# Design review: an antibody Fv against N-(5'-phosphoribosyl)anthranilate isomerase

The target is N-(5'-phosphoribosyl)anthranilate isomerase from Alphaproteobacteria, an enzyme of tryptophan biosynthesis; the chain used here may be one domain of it. The binder is an antibody Fv, with a heavy (VH) and a light (VL) variable domain. Structures and outcomes alike are computed here; nothing has been measured.

Target sequence: MYNPFIQRIFQSRQARNGGLVRRNIGWVNLFASMEQLEAEVRRRGFHMFVVGDQALILCNSGGLTLVC

Starting design: VH: QVQLVESGPGRVKPSQTLSLTCTVSGDSISGSIYPFNWIRQPAGKELEWIGRILSGGNTDYNPSLKSRVTISVDRSKNEFSLTLNSVTAADTAVYFCGRLSEDTLREYWGQGTLVTVSS VL: AIQMTQSPSTLSASVGDRVTITCRASQDISRLLAWYQQKPGKAPKLLIYDASSLLSGVPTRFSGSGSGTEFTLTISSLQPDDFASYYCQQTRSGRTFGRGTKVEIK

The predicted pose of the binder on its target:
């Protein structure tokens, strides 16, 4: 994905360390689209969750188990 | 100060191509994150979103216009453009270009330019 | 395409009034709804994105609410600068505007 707004999300210290990054969905929609964000998360093998008005991106490829 | 100015012909004949340019001054579009939008408004009528171009070059168009519209950017000239093919009288409107800057969350608009489609 | 039904089309009000404008989407758009203000002869001005988030510099008397298909813009105490037309815009797909609400002096 070639959107610099999306690329910058994954250049953050949290993203590079395999952590969790949070972005407001409306903010994403101003400078990109949720479709573009989803595509990039899928391309990287990461995980994305939508909680209220937030996109939560877990920036690692580990297996996911929902506990609660 | 950041300014946007629309320019282009004030009149276009039916079936021809409408071409508009939005020139950005006071800031470089190469170093910033944006959407650039084109909207239009026929006299006394509601706003219509035409489309937008995002940083990185991706475009998003109004489905009703998608087959006829192209939006592009020229970073070396610090401008972006609208092309609308096969115009009719229904395309007569005031056209506005706008930009939202990510780092400041400031919105900038041109003053609008009237385009009349008539023979 | 997603259609937006905006009401009322015209609203007469006095300074100090609480003003409420509504938009209904023809399908679920989550919170992907923006509100714009436009004065005659001027470009529209973005007030609110994501249903309720105010853009920088927008007065706090403006507030937005709703999700799904029903959305509301509220001006808690109308000021002289607020006499204008207001448009909602869905931002899920095709970014369709409502037909607008003109807020006029009573």
């Amino acid at each position: 994905m070639y959107n610099p707004f999306i690329q910058r999300i994954f250049q953050s210290r949290q993203a590079r360390n395999g952590g969790l990054v949070r972005r407001n969905i409306g903010w994403v929609n101003l400078f990109a689209s949720m479709e573009q964000l989803e595509a990039e998360v899928r391309r990287r093998g990461f995980h994305m969750f939508v909680v209220g008005d937030q996109a939560l991106i877990l920036c690692n490829s580990g297996g996911l188990t929902l506990v609660c | 100060q950041v300014q946007l100015v629309e320019s282009g012909p004030g009149r276009v004949k039916p079936s021809q191509t409408l071409s508009l340019t939005c020139t950005v001054s006071g800031d470089s579009i190469s170093g910033s994150i944006y959407p650039f939008n084109w909207i239009r408004q026929p006299a006394g009528k509601e706003l219509e979103w035409i489309g937008r171009i995002l940083s990185g070059g991706n475009t998003d168009y109004n489905p009703s216009l998608k087959s006829r519209v192209t939006i592009s950017v020229d970073r070396s000239k610090n401008e972006f453009s609208l092309t609308l093919n096969s115009v009719t009288a229904a395309d007569t409107a005031v056209y506005f270009c706008g930009r939202l800057s990510e780092d400041t969350l400031r919105e900038y608009w041109g003053q609008g330019t009237l385009v009349t489609v008539s023979s | 395409a997603i259609q937006m039904t905006q009401s009322p089309s015209t609203l007469s009000a006095s300074v100090g009034d609480r003003v409420t404008i509504t938009c209904r989407a023809s399908q679920d758009i989550s919170r992907l709804l923006a509100w714009y203000q436009q004065k005659p002869g001027k470009a529209p001005k973005l007030l609110i994105y994501d249903a309720s988030s105010l853009l920088s510099g927008v007065p706090t008397r403006f507030s937005g609410s709703g999700s799904g298909t029903e959305f509301t813009l509220t001006i808690s105490s109308l000021q002289p600068d607020d006499f204008a037309s207001y448009y909602c815009q869905q931002t899920r797909s095709g970014r369709t505007f409502g037909r607008g609400t003109k807020v006029e002096i009573k």

Numbering runs sequentially along each chain, so it does not follow antibody conventions.

In the starting model, VH covers a largely nonpolar patch. Ile33 and Pro35 in CDR-H1 and Leu100 and Leu105 in CDR-H3 gather around target Phe31, with target Pro4, Phe5, Leu30 and Trp27 close by. VH Glu102 forms a salt bridge with target Arg8, and the side chain of VH Arg52 hydrogen-bonds to the target backbone at Asn29, Leu30 and Ala32. VL covers the neighboring stretch: Tyr49 rests on target Trp27 and Leu30, Asp50 sits against target Gly26 but close to the like-charged target Asp53, and Thr91 hydrogen-bonds to target Asn29. This design is the first reference; each later design is compared with the best so far.

## VH Ser101 to phenylalanine

This change puts phenylalanine in place of VH Ser101, a CDR-H3 residue that only grazes target Phe31.

The predicted binding call for phenylalanine at this position is a loss, and the reference stays as it is. The new ring still does no more than skim Phe31, while VL Leu32 moves its contact from target Asn29 to Ile25. Probably the added bulk brings little new contact to pay for itself.

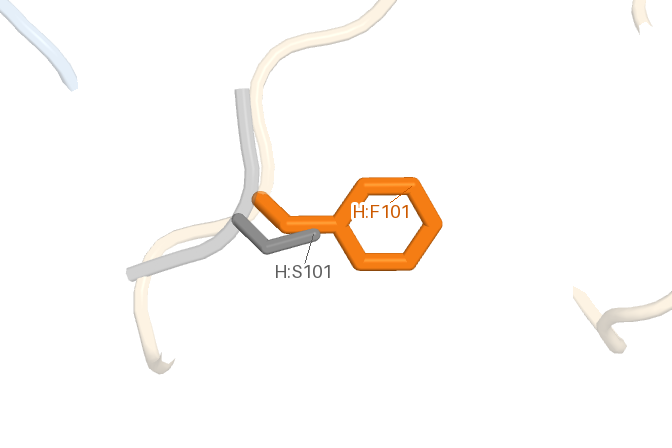
Close-up of VH Ser101 to phenylalanine, old side chain gray and new one orange; no target residue (blue) is close enough to be drawn. Only one of the repeated predictions is pictured each time, with dashes for its possible hydrogen bonds; the text follows the consensus of the predictions, so the two can differ.

## VH Ile33 to proline, with VL Asp50 to lysine

Two changes arrive together: proline in place of VH Ile33, which sits against target Pro4, Phe5 and Phe31, and lysine in place of VL Asp50 in CDR-L2, which lies on target Gly26 near Asp53.

With both introduced, the modelled association of this binder with the target deteriorates sharply, and the reference is kept. The model offers no trustworthy placement for either new residue. Proline is smaller than isoleucine and stiffens the backbone, which may disturb CDR-H1, but the pair leaves the blame undivided.

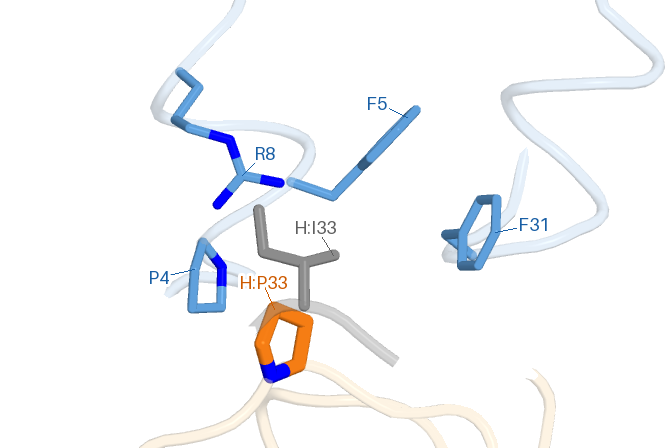
Close-up of VH Ile33 to proline, with target Pro4, Phe5, Arg8 and Phe31.

## VH Gly56 to proline

Here proline replaces VH Gly56, a CDR-H2 residue that lightly brushes target Tyr2 and Pro4.

With this change, the predicted affinity of the binder for the target falls a long way, so the reference stands. Proline holds no lasting contact, and the damage spreads: VH Ile33 loses target Pro4 and Phe31, and VH Ser55 loses Pro4. A likely reason is that rigid proline cannot follow the backbone shape that glycine allows.

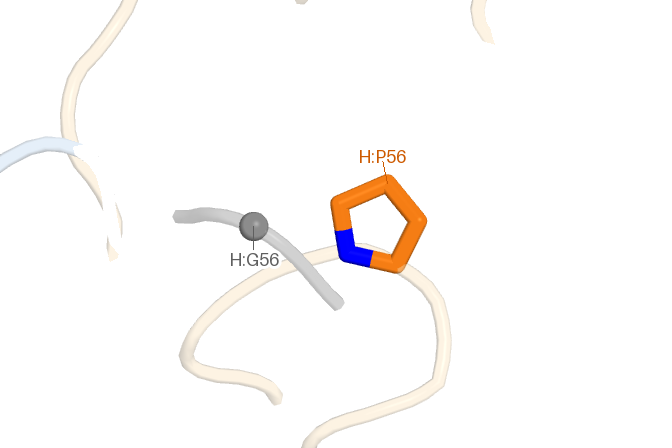
Close-up of VH Gly56 to proline, with the old binder laid onto the new pose; no target residue is close enough to be drawn.

## VH Ser55 to aspartate, with VH Glu102 to serine

This design puts aspartate in place of VH Ser55, which rests on target Pro4 from CDR-H2, and serine in place of VH Glu102, which lies against target Phe5 and Phe31 and pairs with Arg8.

The computed binding call for the pair is a large loss, and the reference is unchanged. Neither new side chain is placed with any certainty. Serine has no charge to offer Arg8, which may well matter, though the aspartate could be contributing too.

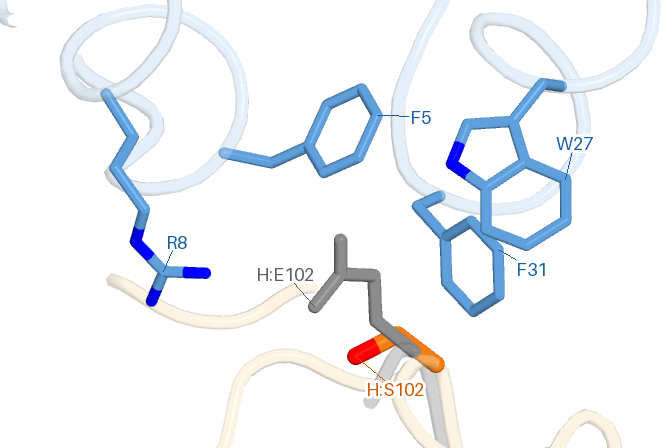
Close-up of VH Glu102 to serine, with target Phe5, Arg8, Trp27 and Phe31.

## VH Ser55 to leucine

Leucine now takes the place of VH Ser55, the small CDR-H2 residue in contact with target Pro4.

With leucine there, the association of this binder with the target is predicted to deteriorate severely; the reference remains. The model cannot settle where the leucine goes. Although Pro4 is nonpolar, the space beside it is probably too tight for a larger side chain.

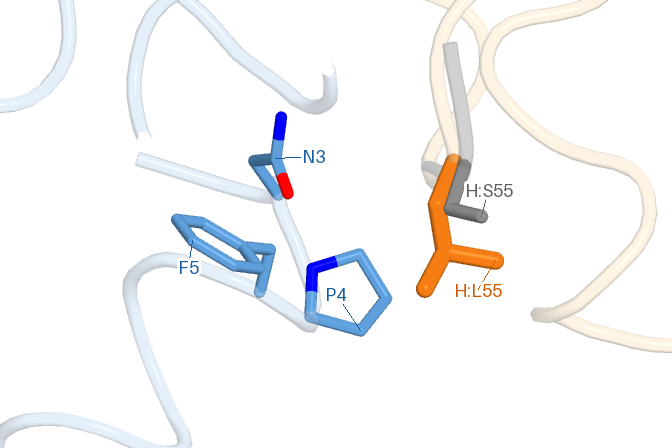
Close-up of VH Ser55 to leucine, with the variant laid onto the earlier design's pose and target Asn3, Pro4 and Phe5 drawn.

## VH Tyr34 to phenylalanine, with VL Thr91 to tyrosine

Two changes again: phenylalanine in place of VH Tyr34, a CDR-H1 residue that just reaches target Phe31, and tyrosine in place of VL Thr91, which hydrogen-bonds to target Asn29 through both backbone and side chain.

With these introduced, the modelled affinity of the binder for the target drops heavily, and the reference holds its place. The whole pose shifts. Tyr91 now lies on target Gly26 and Leu30, but the bonds to Asn29 are gone and VH Ile33 leaves Pro4, Phe5 and Phe31. The bulk of tyrosine may push the domains out of position, though the two changes are not separated.

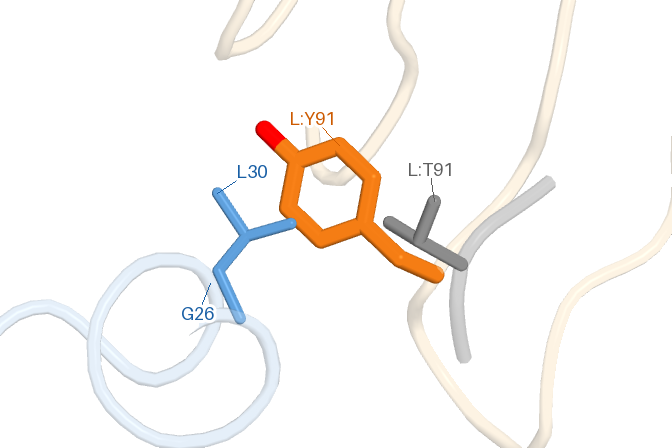
Close-up of VL Thr91 to tyrosine, with the old binder laid onto the new pose and target Gly26 and Leu30 drawn.

## VH Asn58 to serine

Serine replaces VH Asn58, at the far end of CDR-H2, where the asparagine has only marginal contact with target Met1 and Gln36.

The predicted binding call for serine here is a gain, and this design becomes the reference. Ser58 settles against Met1 and hydrogen-bonds to Gln36. The shorter polar side chain probably fits more closely while still offering a hydrogen-bonding group.

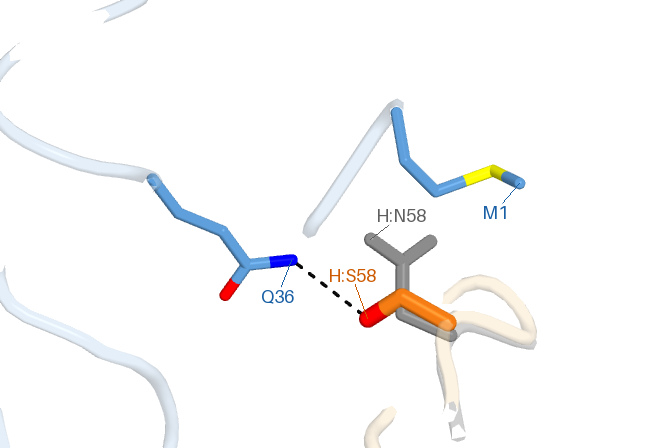
Close-up of VH Asn58 to serine, with target Met1 and Gln36.

## VH Ser32 to glycine, with VL Tyr49 to tryptophan

This design puts glycine in place of VH Ser32, a CDR-H1 residue with no lasting target contact, and tryptophan in place of VL Tyr49, a framework residue lying on target Gly26, Trp27 and Leu30.

With both changes, the association of this binder with the target is expected to worsen greatly, so the Ser58 design stays the reference. Trp49 keeps all of its predecessor's neighbors. The losses lie elsewhere: VH Ser55 leaves Pro4, VH Ser58 leaves Met1, and VL Leu32 trades Asn29 for Ile25. The contacts do not show which change is responsible.

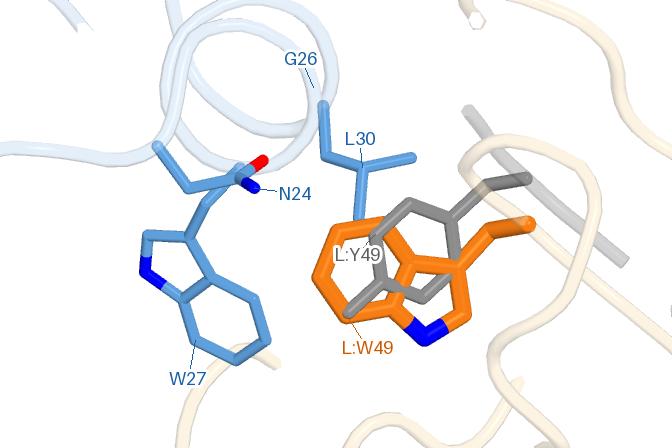
Close-up of VL Tyr49 to tryptophan, with target Asn24, Gly26, Trp27 and Leu30.

## VH Leu100 to isoleucine, with VH Glu102 to histidine

Both changes fall in CDR-H3: isoleucine in place of VH Leu100, which sits on target Leu30 and Phe31, and histidine in place of VH Glu102, which touches Phe5 and Phe31 and pairs with Arg8.

With the two introduced, the computed affinity of the binder for the target falls steeply, and the reference is kept. Neither residue gets a reliable position. Losing the negative charge near Arg8 is a plausible cause, but this pair cannot prove it.

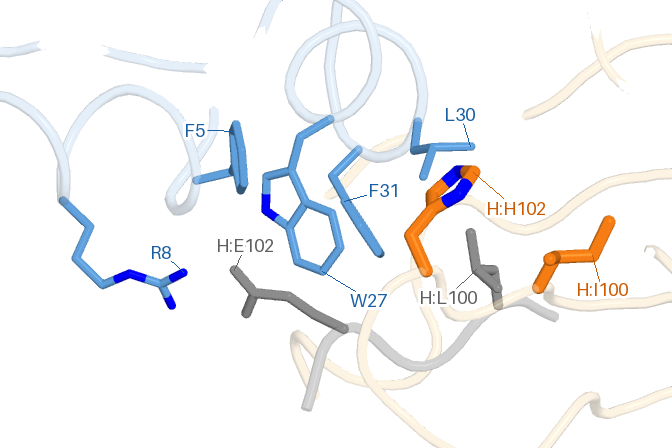
Close-up of VH Leu100 to isoleucine and VH Glu102 to histidine, with the variant laid onto the earlier design's pose and target Arg8, Phe5, Trp27, Leu30 and Phe31 drawn.

## VH Leu54 to phenylalanine, with VL Asp50 to asparagine

Phenylalanine replaces VH Leu54, a CDR-H2 residue resting on target Ala32, and asparagine replaces VL Asp50, which hydrogen-bonds to target Asn24 and lies on Gly26, near Asp53.

The predicted binding call for the pair is a gain, and both changes carry forward into the new reference. Phe54 reaches target Asn3, Pro4, Phe5, Phe31 and Ala32, and VH Tyr34 joins it on Phe5 and Phe31. Asn50 keeps its contacts without the like charge. Some contacts are given up, including the bond from VH Arg52 to the Asn29 backbone. The broad aromatic contact is a likely contributor, but the pair alone does not isolate it.

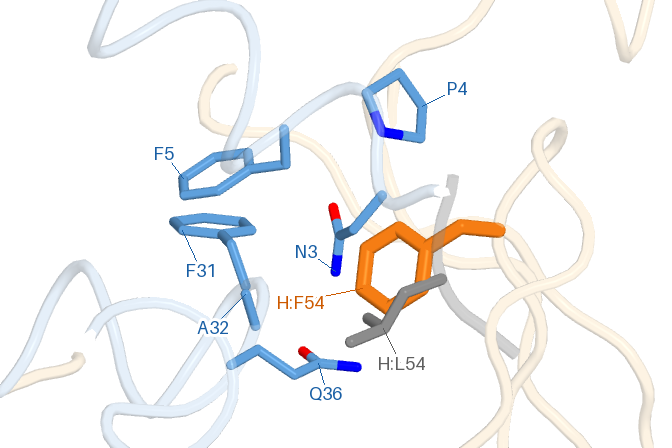
Close-up of VH Leu54 to phenylalanine, with the old binder laid onto the new pose and target Asn3, Pro4, Phe5, Phe31, Ala32 and Gln36 drawn.

## VH Glu102 to histidine

Histidine replaces VH Glu102 on its own. In the present reference this glutamate hydrogen-bonds to target Trp27 and lies against Trp27 and Phe31.

With histidine, the association of this binder with the target is predicted to deteriorate badly, and the reference stays. The new ring finds no stable partner, and VL Arg95 loses its bond to the Ala32 backbone. Histidine lacks glutamate's firm negative charge, a likely handicap with Arg8 nearby.

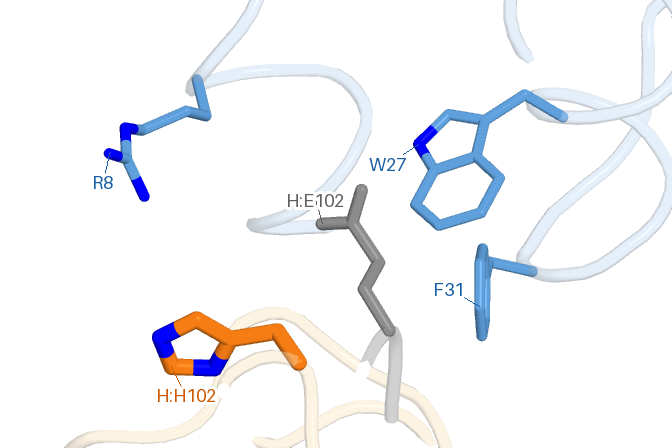
Close-up of VH Glu102 to histidine, with target Arg8, Trp27 and Phe31.

## VL Tyr49 to tryptophan

Tryptophan replaces VL Tyr49, this time alone. The tyrosine rests on target Trp27 and Leu30.

With this change, the modelled affinity of the binder for the target falls, and the reference is unchanged. Trp49 keeps those neighbors and adds Gly26, while the side chain of VL Arg95 switches its bond from the Ala32 backbone to that of Leu30. The contacts do not explain the loss; the larger ring may simply crowd the site.

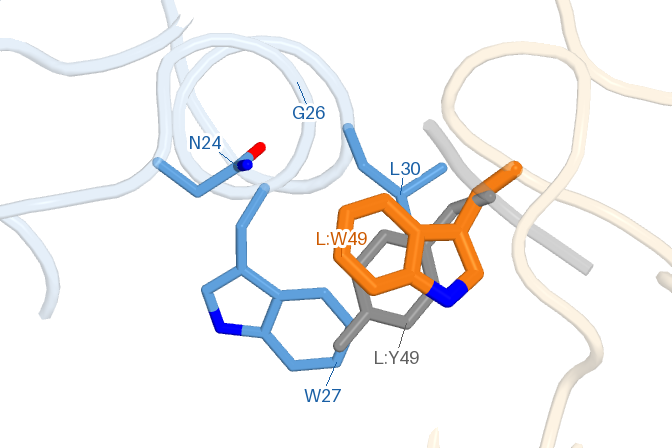
Close-up of VL Tyr49 to tryptophan, with target Asn24, Gly26, Trp27 and Leu30.

## VH Leu100 to isoleucine

Isoleucine replaces VH Leu100 by itself, at a CDR-H3 position that sits against target Phe31.

The predicted binding call for isoleucine is a loss, and the reference remains. Ile100 still meets Phe31, but VH Glu102 gives up its contacts with Trp27 and Phe31. New contacts from VH Leu105 and VL Leu32 do not make up for this in the prediction. The side chains are equally greasy, so the difference in shape is the likelier cause.

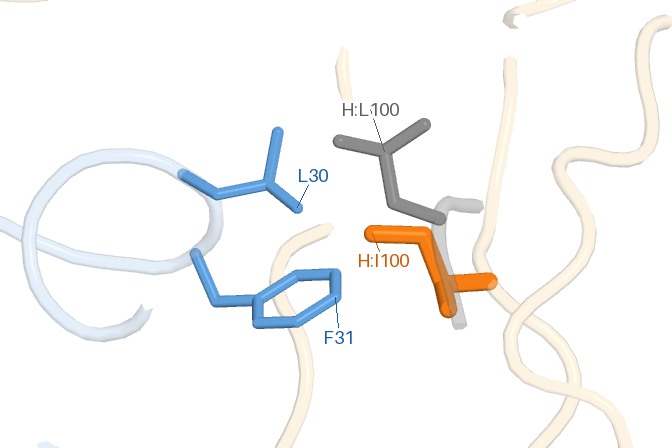
Close-up of VH Leu100 to isoleucine, with target Leu30 and Phe31.

## VL Asn50 to aspartate

Aspartate replaces VL Asn50, restoring the original residue while VH Phe54 stays. The asparagine hydrogen-bonds to target Asn24 and lies on Gly26.

With aspartate back, the association of this binder with the target is predicted to improve, and this design becomes the reference. Asp50 keeps both contacts, and the backbone of VL Thr91 regains a hydrogen bond to Asn29. That bond may help, but the contacts do not fully explain the gain, since aspartate again sits near like-charged Asp53.

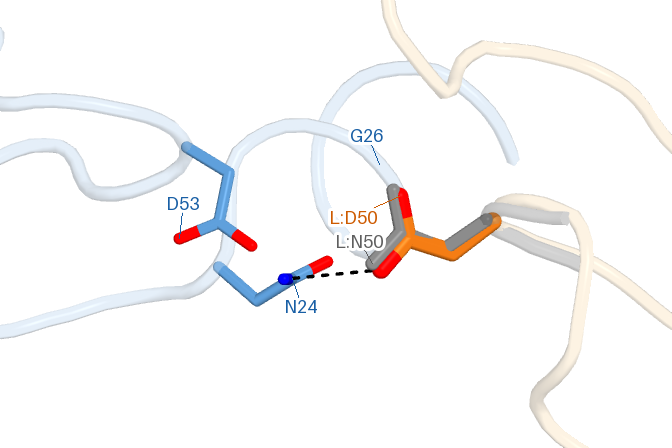
Close-up of VL Asn50 to aspartate, with target Asn24, Gly26 and Asp53.

## VH Phe54 to leucine, with VH Gly56 to leucine

Two leucines enter CDR-H2: one in place of VH Phe54, which spans target Asn3, Pro4, Phe5, Phe31 and Ala32, the other in place of VH Gly56, whose backbone hydrogen-bonds to the backbone of target Tyr2.

With both introduced, the computed affinity of the binder for the target falls drastically, and the reference holds. Neither leucine is confidently placed. Loss of the aromatic ring and bulk at the glycine position could each contribute.

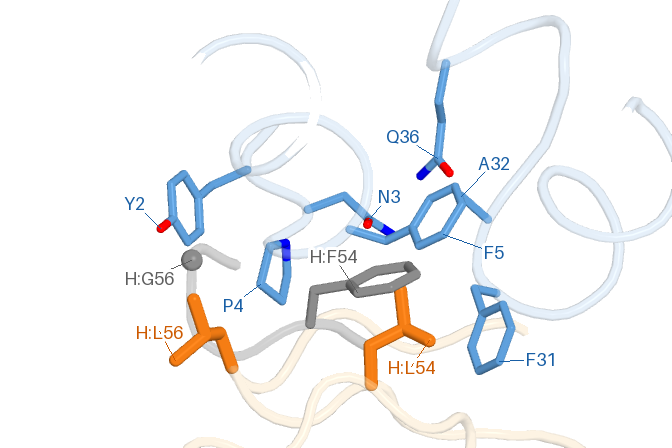
Close-up of VH Phe54 and VH Gly56 to leucine, with target Tyr2, Asn3, Pro4, Phe5, Phe31, Ala32 and Gln36.

## VH Arg52 to serine, with VL Arg95 to phenylalanine

Serine replaces VH Arg52, whose side chain bonds to the target backbone at Leu30 and Ala32, and phenylalanine replaces VL Arg95 in CDR-L3, whose side chain bonds to the backbone at Asn29 and Leu30.

The predicted binding call for the pair is a large loss, so the reference stays. Both replacements lack a dependable pose. Serine is much shorter than arginine and phenylalanine's side chain cannot hydrogen-bond, so this backbone anchoring is probably lost; the share of each is unknown.

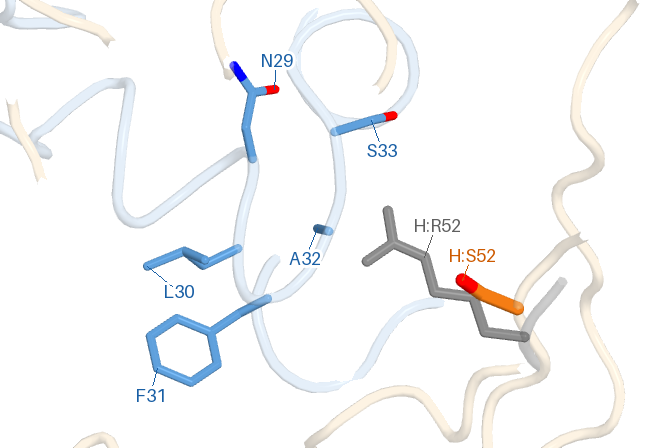
Close-up of VH Arg52 to serine, with target Asn29, Leu30, Phe31, Ala32 and Ser33.

## VH Pro35 to alanine, with VL Gly94 to serine

Alanine replaces VH Pro35, which rests on target Phe31 from CDR-H1, and serine replaces VL Gly94, a CDR-L3 residue without steady target contact.

With these changes, the association of this binder with the target is expected to weaken, and the reference is kept. Ala35 just touches Leu30 and Phe31, Ser94 adds nothing lasting, and VH Tyr34 loses Phe5 and Phe31. Alanine's smaller nonpolar surface is a plausible reason, though the serine is not ruled out.

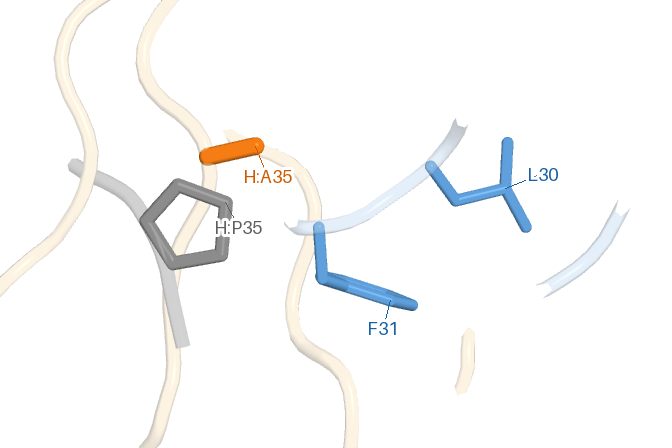
Close-up of VH Pro35 to alanine, with target Leu30 and Phe31.

## VH Phe54 to methionine

Methionine replaces VH Phe54 alone, leaving the rest of CDR-H2 as it is around target Asn3, Pro4, Phe5, Phe31 and Ala32.

With methionine, the predicted affinity of the binder for the target falls far, and the reference stands. The model gives the new side chain no convincing position. Methionine is nonpolar but flexible and not aromatic, so it probably replaces the flat ring poorly.

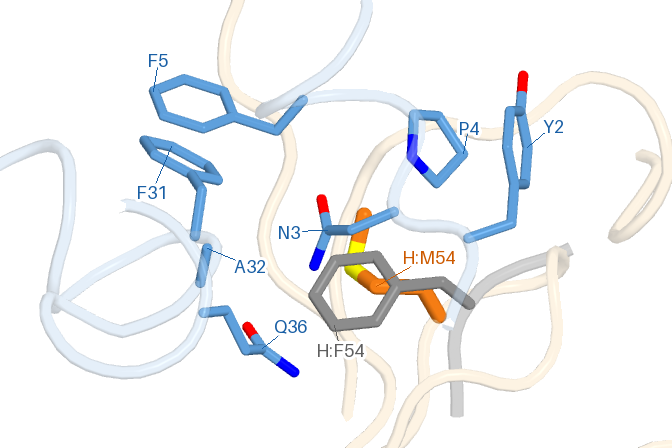
Close-up of VH Phe54 to methionine, with target Tyr2, Asn3, Pro4, Phe5, Phe31, Ala32 and Gln36.

## The best design overall

The best design is the one with VL Asp50 restored. It differs from the start only by serine at VH 58 and phenylalanine at VH 54, and is predicted to bind far better than the starting design, with a confidently modelled interface.

Final design: VH: QVQLVESGPGRVKPSQTLSLTCTVSGDSISGSIYPFNWIRQPAGKELEWIGRIFSGGSTDYNPSLKSRVTISVDRSKNEFSLTLNSVTAADTAVYFCGRLSEDTLREYWGQGTLVTVSS VL: AIQMTQSPSTLSASVGDRVTITCRASQDISRLLAWYQQKPGKAPKLLIYDASSLLSGVPTRFSGSGSGTEFTLTISSLQPDDFASYYCQQTRSGRTFGRGTKVEIK

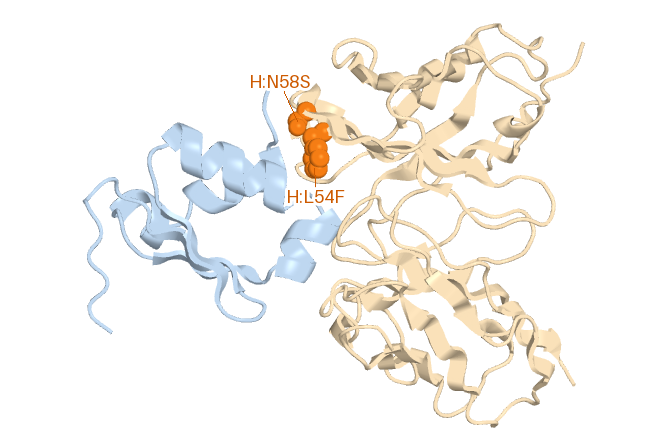
The whole final complex, target pale blue and binder pale orange, with the side chains that differ from the start as orange spheres.

## What this target wants from a binder

The predictions favor a broad nonpolar surface over target Pro4, Phe5, Phe31 and Ala32, framed by polar anchors. VH 54 is central and favors phenylalanine: in the final setting methionine alone costs heavily, as does leucine when paired with the Gly56 change. Leucine at VH 100 is favored over isoleucine. VH Ile33 and Pro35 also line this patch, but their replacements were only tried alongside other changes.

Around it, CDR-H2 favors small residues: serine at 55, glycine at 56, and serine at 58, where it meets target Gln36. Leucine at 55 and proline at 56 are each strongly disfavored on their own.

VH 102 favors glutamate, near target Arg8 and Trp27; histidine alone is a severe predicted loss. VH Arg52 and VL Arg95 appear to anchor the target backbone, and losing both is costly, though neither has been tested separately.

On VL, position 49 favors tyrosine over tryptophan. Position 50 favors aspartate over asparagine in the final setting, despite nearby Asp53, for reasons the contacts leave partly open. Threonine at 91 is worth keeping, with the caution that tyrosine there was tried only together with a VH change.

The things to avoid are bulk in the tight parts of CDR-H2, loss of the negative charge at VH 102, and larger aromatics where they bring little new contact, as at VH 101 and VL 49.